# A nanobody against the helical face of a YlxR family protein

A phenylalanine, flanked by acidic side chains and a cluster of lysines, marks a helical face of this YlxR family protein from Bacillota. All the structures and binding effects described here came from computation, with none measured at the bench.

Target sequence: MKPRKIPMRKCVVSQQLYPKKELTRIVRQGDGTVAIDPSGRLNGRGAYISLNPELALKAKKSKVFERQLEVSIPDSFYDELFAYLEHKKARSLLGL

Starting nanobody: EVQLVESGGGLVQAGGSLRLSCAASGFTVSSAISYWYRQAPGKEREWVAAIIRSGRTFYADSVKGRFTISRDNSKNTVYLQMNSLKPEDTAVYYCNVVDFLSGLSYNRYWGQGTQVTVSS

In silico complex, binder last:
Amino acid sequence: MKPRKIPMRKCVVSQQLYPKKELTRIVRQGDGTVAIDPSGRLNGRGAYISLNPELALKAKKSKVFERQLEVSIPDSFYDELFAYLEHKKARSLLGL
Amino acid sequence: EVQLVESGGGLVQAGGSLRLSCAASGFTVSSAISYWYRQAPGKEREWVAAIIRSGRTFYADSVKGRFTISRDNSKNTVYLQMNSLKPEDTAVYYCNVVDFLSGLSYNRYWGQGTQVTVSS
Repeated sequence: MKPRKIPMRKCVVSQQLYPKKELTRIVRQGDGTVAIDPSGRLNGRGAYISLNPELALKAKKSKVFERQLEVSIPDSFYDELFAYLEHKKARSLLGL
Repeated sequence: EVQLVESGGGLVQAGGSLRLSCAASGFTVSSAISYWYRQAPGKEREWVAAIIRSGRTFYADSVKGRFTISRDNSKNTVYLQMNSLKPEDTAVYYCNVVDFLSGLSYNRYWGQGTQVTVSS
């Protein structure tokens, strides 16, 4: 029986590898806005962050997404990301 | 001293409505992220809704379109309007707040909870 290969992606904040399903993609869209991309299907330059909500605070301070995506990111996006990651982490712990 | 006091729970028939209140003291709700969570007997606590500092709102899929989170800054209070209630909404509902500090830290506060029971 062959083991299944699990796709791995890097969290740009922690620089550690995670299974893709444990990551959240954020994307700079064609109009220059940044959005959370739960499906991974939005068009644009993307970056991944793992499920730890505190990484949203770290990303805000370090500006890593602004450098990676070459765009200015409003403070309200980081609040949105924090709330989203907390929700996603809670669902992951329940096996959802 | 920070306090969060929930109220407005009770027994209601399916299809009915309730409005929960979370009165805050010791911090300003407009400067924090506020959440509603719920916990049914024998289940894990579940995220329900959030309102962030800009006033933008987010909802769990199971309540979207039926529940509305809001805040009244003059009363320092967060609300959850619950419409079209279903028996599966039966739970203790908790107010939760994240108050950001300087740097990378924050404080998280929980209310005591208010019981919502939806009968069929």

Numbering is sequential along each chain, without an antibody scheme. That phenylalanine, target F82, began against V98, F100 and Y106 of the nanobody's CDR3. Nearby, binder R53, R56 and R108 formed salt bridges with target D79, E80 and E86, respectively. Each trial was made on, and compared with, the best design so far, called the working design.

## CDR2 and its neighbours

Trial 1 combined I33P in CDR1 with F58Y in CDR2, and predicted binding was sharply reduced. Binder I33 had rested on target D79, and F58 on target E80, but the variant could not be placed reliably. Proline may have distorted the backbone, though neither swap was isolated.

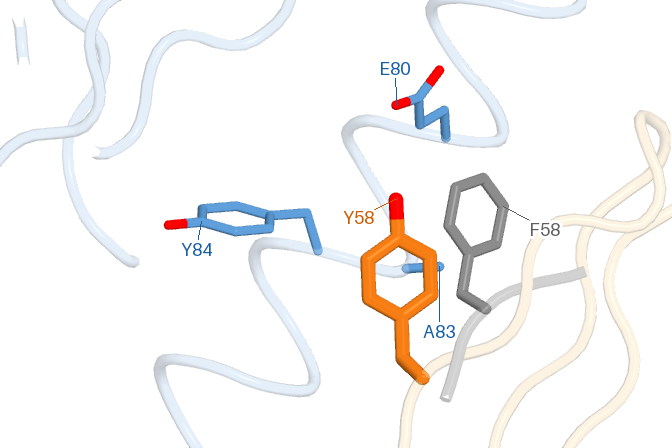
F58Y near target E80, A83 and Y84, with the old side chain gray, the new one orange and target residues blue. These views use one predicted model apiece and draw its polar contacts as dashes; the discussion ignores those that don't recur across predictions.

With A50D in CDR2, trial 2 gave a far better predicted binder, which became the working design. The alanine had made no consistent contact, and the aspartate only grazed target A83 and H87. A carboxylate might suit the histidine's polar surroundings, but such light contacts hardly explain the gain.

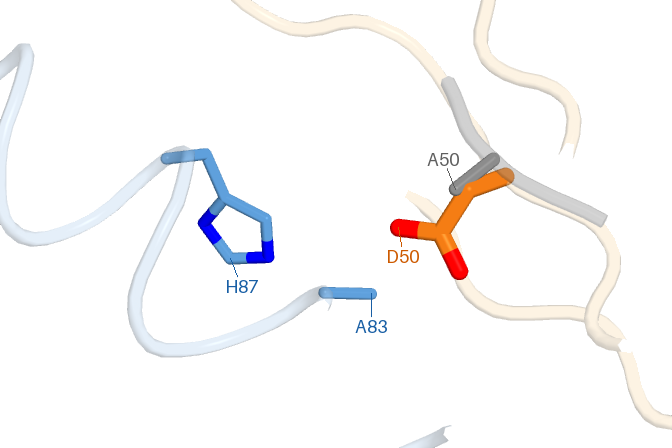
A50D beside target A83 and H87.

R56Y and Y106W, in trial 3, were predicted to be very harmful together. They removed the binder's salt bridge to target E80 and enlarged a ring that had fitted against target E54, L57 and F82, hydrogen-bonding to E54. No dependable pose emerged to show which mattered.

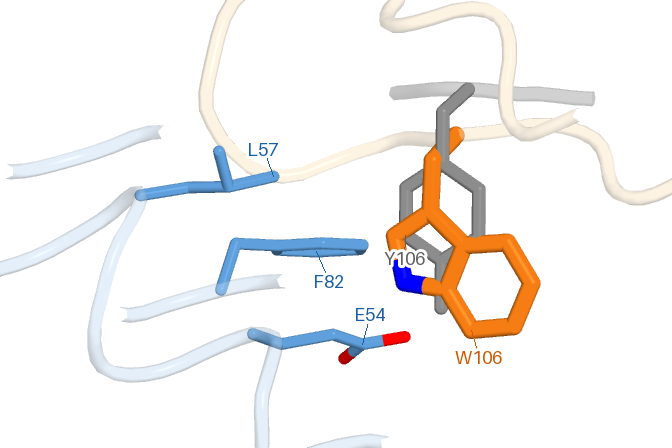
Y106W laid onto the earlier design's pose, with target E54, L57 and F82.

## CDR3 around target F82

Trial 4 made two CDR3 swaps, V98T and G103S, and predicted binding improved, so both were kept. Threonine lay against target F82 as valine had, adding a hydroxyl to a similar shape. Serine brushed target L57 and K61, where glycine had had no regular partner.

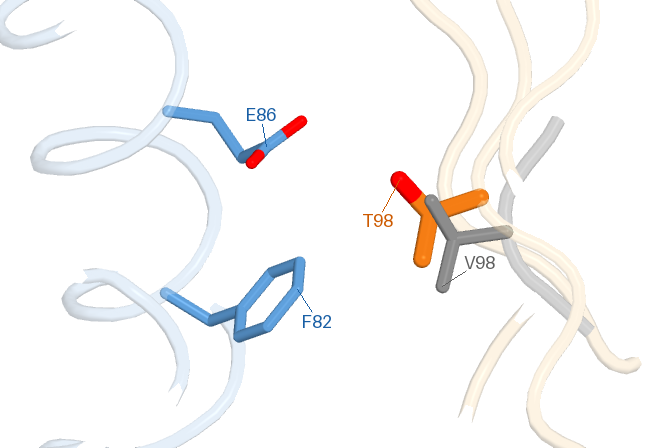
V98T with target F82 and E86.

The reversion T98V, alone in trial 5, underperformed in silico. Valine still met target F82, but binder I52 lost contact with target S76. Threonine therefore contributed in its own right, perhaps because its hydroxyl suited the border between F82 and the charged target E86.

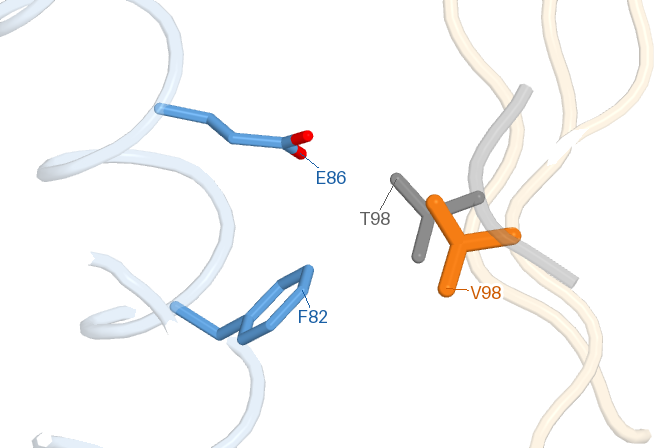
T98V next to target F82 and E86.

Trial 6 paired F58Y with T98V and yielded a poorer predicted binder. Both positions kept their target partners, E80 and F82. Binder Y106 gained a hydrogen bond to target E54, while R56 lost its salt bridge. The valine could account for the decline, leaving tyrosine's effect uncertain.

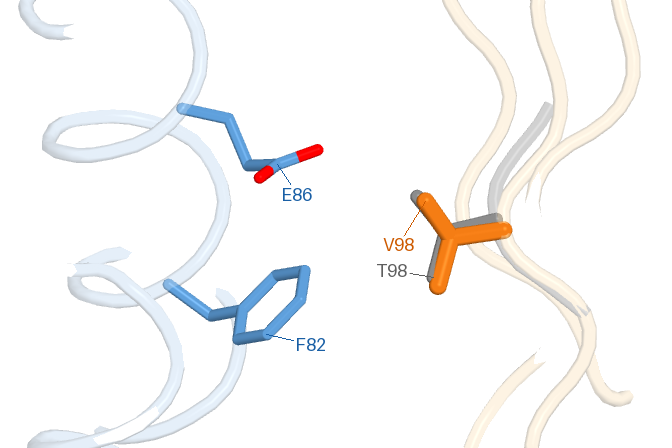
T98V, from the variant with F58Y, beside target F82 and E86.

## The target's lysine edge and acidic flank

The I33V and S103D variant of trial 7 was expected to be a much weaker binder. The shorter side chain at 33 left target D79 and merely skimmed target A83. Aspartate stayed as lightly engaged with target L57 and K61 as serine, forming no salt bridge. Lost packing at 33 was a plausible cause.

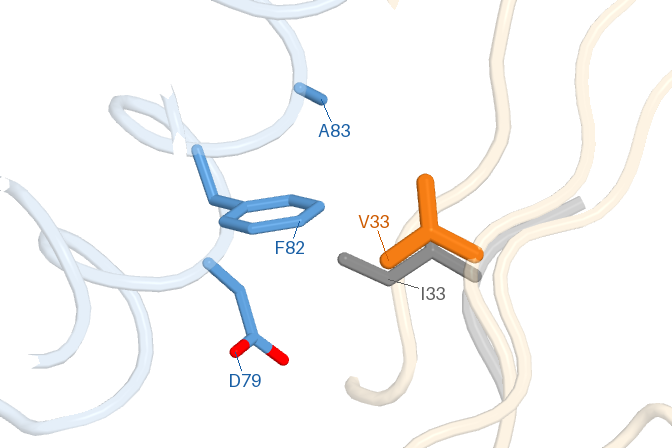
I33V among target D79, F82 and A83.

In trial 8, I33R with L104Y greatly reduced predicted binding, and no convincing complex was modelled. Binder I33 had covered target D79, and L104 had lain across target L57, K58 and K61. Either larger replacement may have crowded its site, despite arginine's complementary charge to D79.

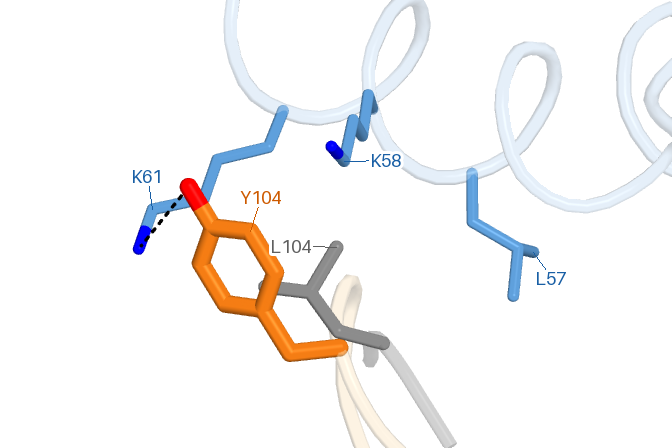
L104Y with target L57, K58 and K61.

D50H plus R108D, trial 9, underperformed badly in silico and left the pose unresolved. Histidine replaced the helpful aspartate near target H87, while the CDR3 swap put an acid where arginine had paired with target E86. Repulsion was a likely contributor, though not separately tested.

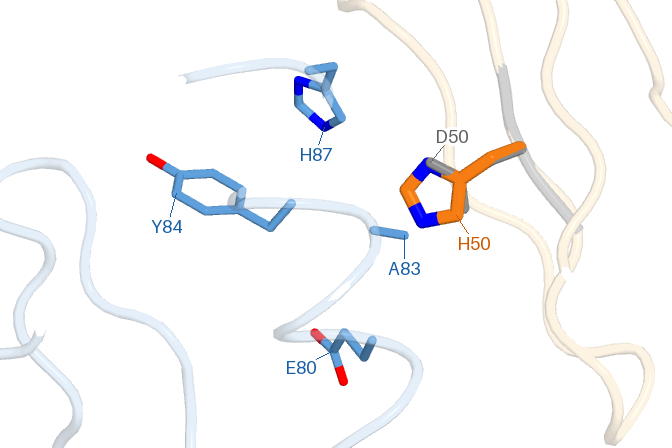
D50H laid onto the earlier design's pose, near target E80, A83, Y84 and H87.

Trial 10 introduced F58W and S105Y, producing a far poorer predicted binder. Position 58 lost its packing on target E80, position 105 its glancing contact with target L57, and binder I52 its hold on target S76. Neither large ring found a lasting partner, suggesting that the added bulk shifted the fit.

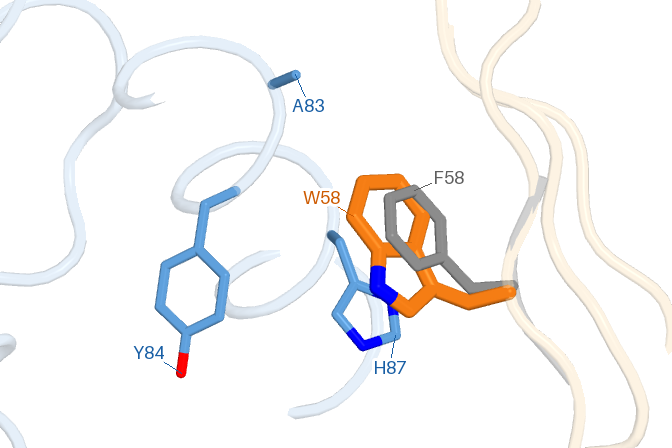
F58W with target A83, Y84 and H87, the old binder laid onto the new pose.

On its own, R53N in trial 11 was predicted to be severely harmful. This CDR2 arginine had engaged target D79 through packing, a salt bridge and a backbone hydrogen bond, and asparagine gave no trustworthy pose. Arginine's reach and charge apparently outweighed any repulsion from nearby target K60.

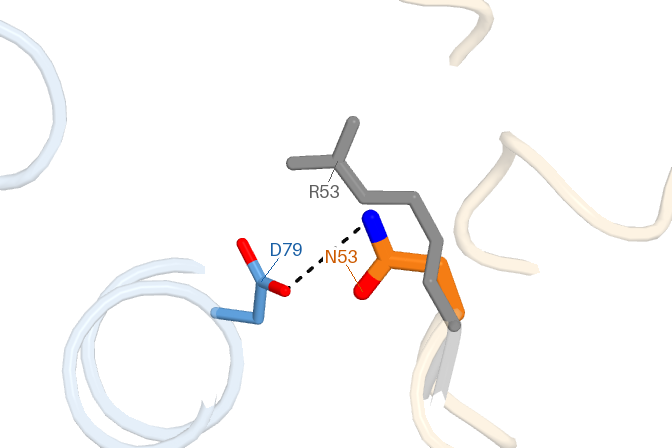
R53N at target D79.

## The aromatic centre and its rim

Trial 12, D99L with Y106F in CDR3, outperformed the working design in silico and replaced it. Neither residue at 99 made steady contact with the target. Phenylalanine kept tyrosine's packing on target E54, L57 and F82, and binder I33 now reached F82 too. A less polar loop may have settled better on this hydrophobic patch, but the credit could not be divided.

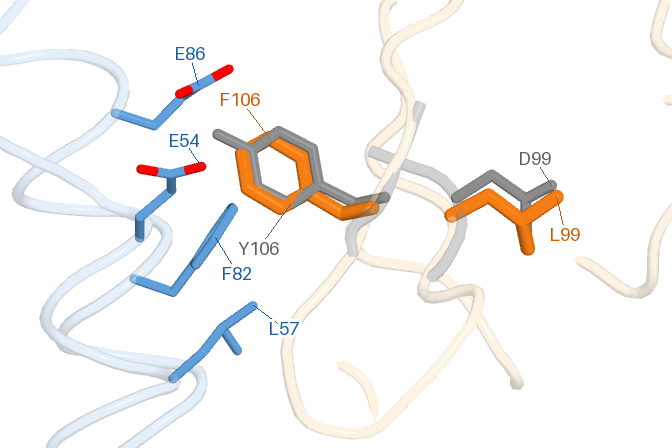
Y106F and D99L with target E54, L57, F82 and E86.

Predicted binding was drastically reduced by Y35S and F100R in trial 13, with no credible docking. Binder Y35 in CDR1 had spanned target A83 and E86, and F100 had covered target L57 and F82. Serine probably left a gap, while arginine brought charge to a greasy surface near target K60.

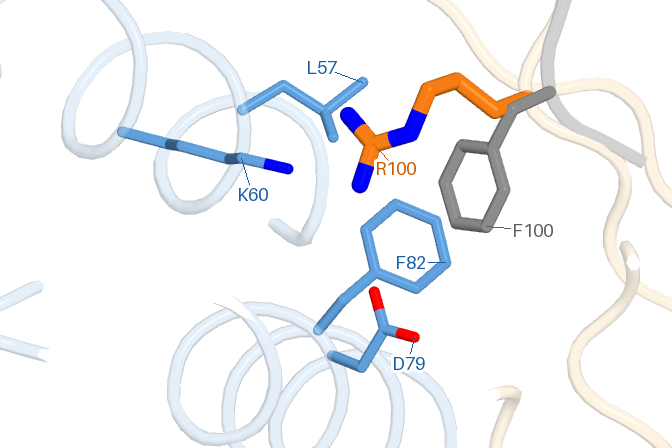
F100R laid onto the earlier design's pose, with target L57, K60, D79 and F82.

Trial 14 combined V29I in CDR1 with T98V and was expected to be a considerably weaker binder. Position 29 stayed clear of the target and valine 98 still touched target F82, but binder R108 stopped packing against target E86. This agreed with the preference for threonine, although the contacts did not explain so large a drop.

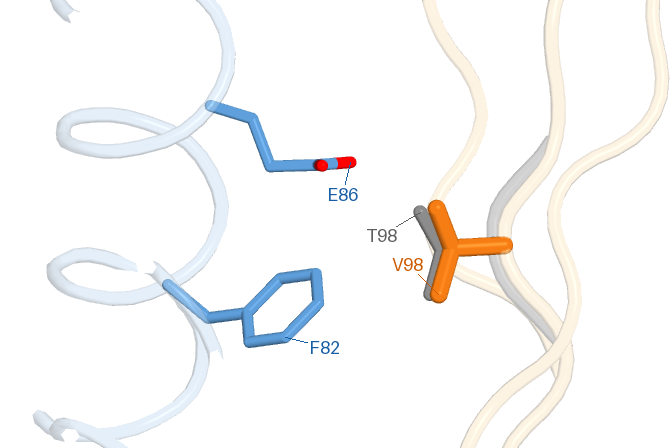
T98V, from the variant with V29I, near target F82 and E86.

For trial 15, D50E and L104P, the result was a much poorer predicted binder. The longer glutamate hydrogen-bonded to target H87 but approached the like-charged target E86. Proline traded target L57 and K61 for E54 while keeping K58, and framework E44 lost target L94. Repulsion, a constrained loop, or both could have been responsible.

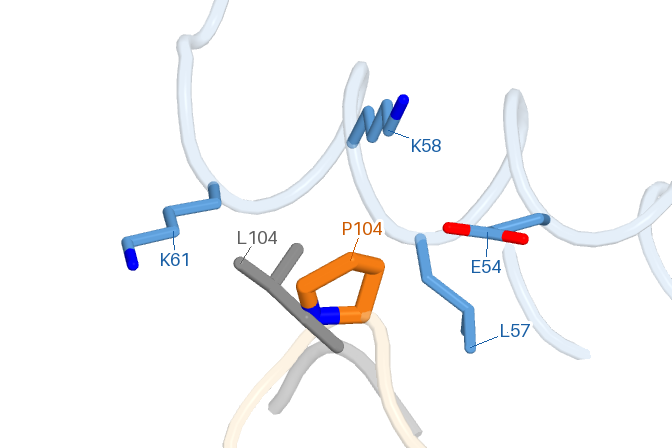
L104P with target E54, L57, K58 and K61.

Y35F with R56L left predicted binding essentially unchanged in trial 16, and the working design stood. Phenylalanine preserved the packing on target A83 and E86, whereas leucine gave up the salt bridge to target E80 and just reached target S76. Unless the effects cancelled, both the hydroxyl and that bridge were dispensable.

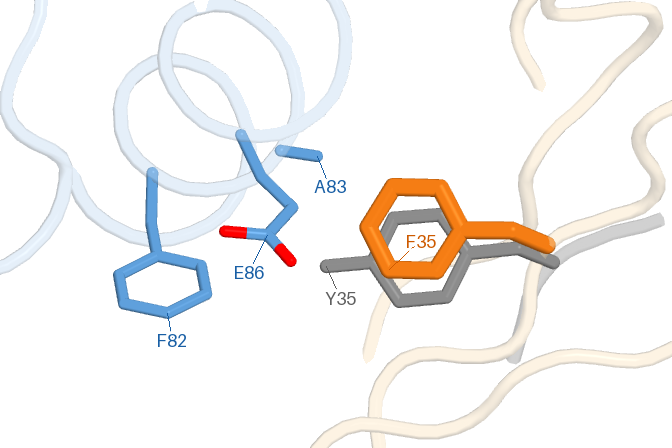
Y35F beside target F82, A83 and E86.

Trial 17, L104S alone, was predicted to be harmless, though it brought no gain and was not kept. Leucine's packing across target L57, K58 and K61 shrank to a light touch on L57. Those contacts evidently counted for little, so their loss was unlikely to explain the tyrosine and proline variants.

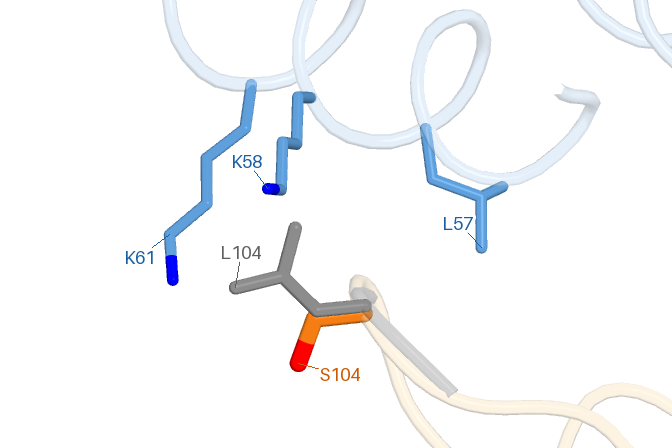
L104S with target L57, K58 and K61.

In trial 18, R53S with S103L underperformed by a wide margin in silico and could not be positioned with confidence. Serine removed the binder's salt bridge to target D79, while leucine added bulk near target L57 and K61. Given the R53N result, losing the arginine was probably enough.

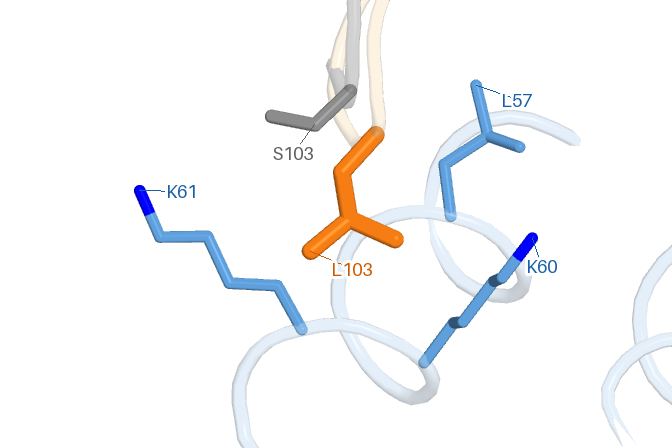
S103L near target L57, K60 and K61.

## What the target wants

The best design came from trial 12 and carried A50D, V98T, D99L, G103S and Y106F. It was a far better predicted binder than the starting nanobody, with a confidently modelled interface.

Final nanobody: EVQLVESGGGLVQAGGSLRLSCAASGFTVSSAISYWYRQAPGKEREWVADIIRSGRTFYADSVKGRFTISRDNSKNTVYLQMNSLKPEDTAVYYCNVTLFLSSLSFNRYWGQGTQVTVSS

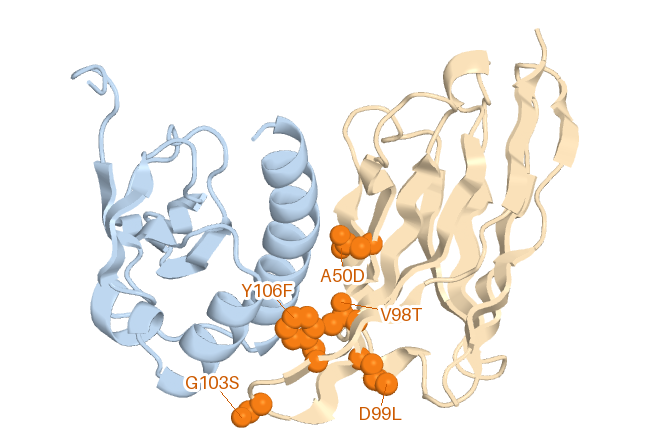
The whole final complex, with the target pale blue, the binder pale orange and side chains that differ from the start as orange spheres.

The predictions favor a hydrophobic cover for target L57 and F82, supplied here by binder F100 and F106, with I33 and T98 alongside. The clearest single-position preferences are arginine at 53 for target D79, aspartate over alanine at 50 near target H87, and threonine over valine at 98. Paired swaps also support keeping an aromatic ring at 35, phenylalanine at 58 and arginine at 108 opposite target E86. Binder L104 and, less certainly, R56 leave room for change.

The predictions argue most clearly against replacing binder R53 with a short, neutral side chain. More tentatively, since these swaps came in pairs, they disfavor proline at 33 or 104, tryptophan at 58 or 106, positive charge at 100, and acids that approach target E86.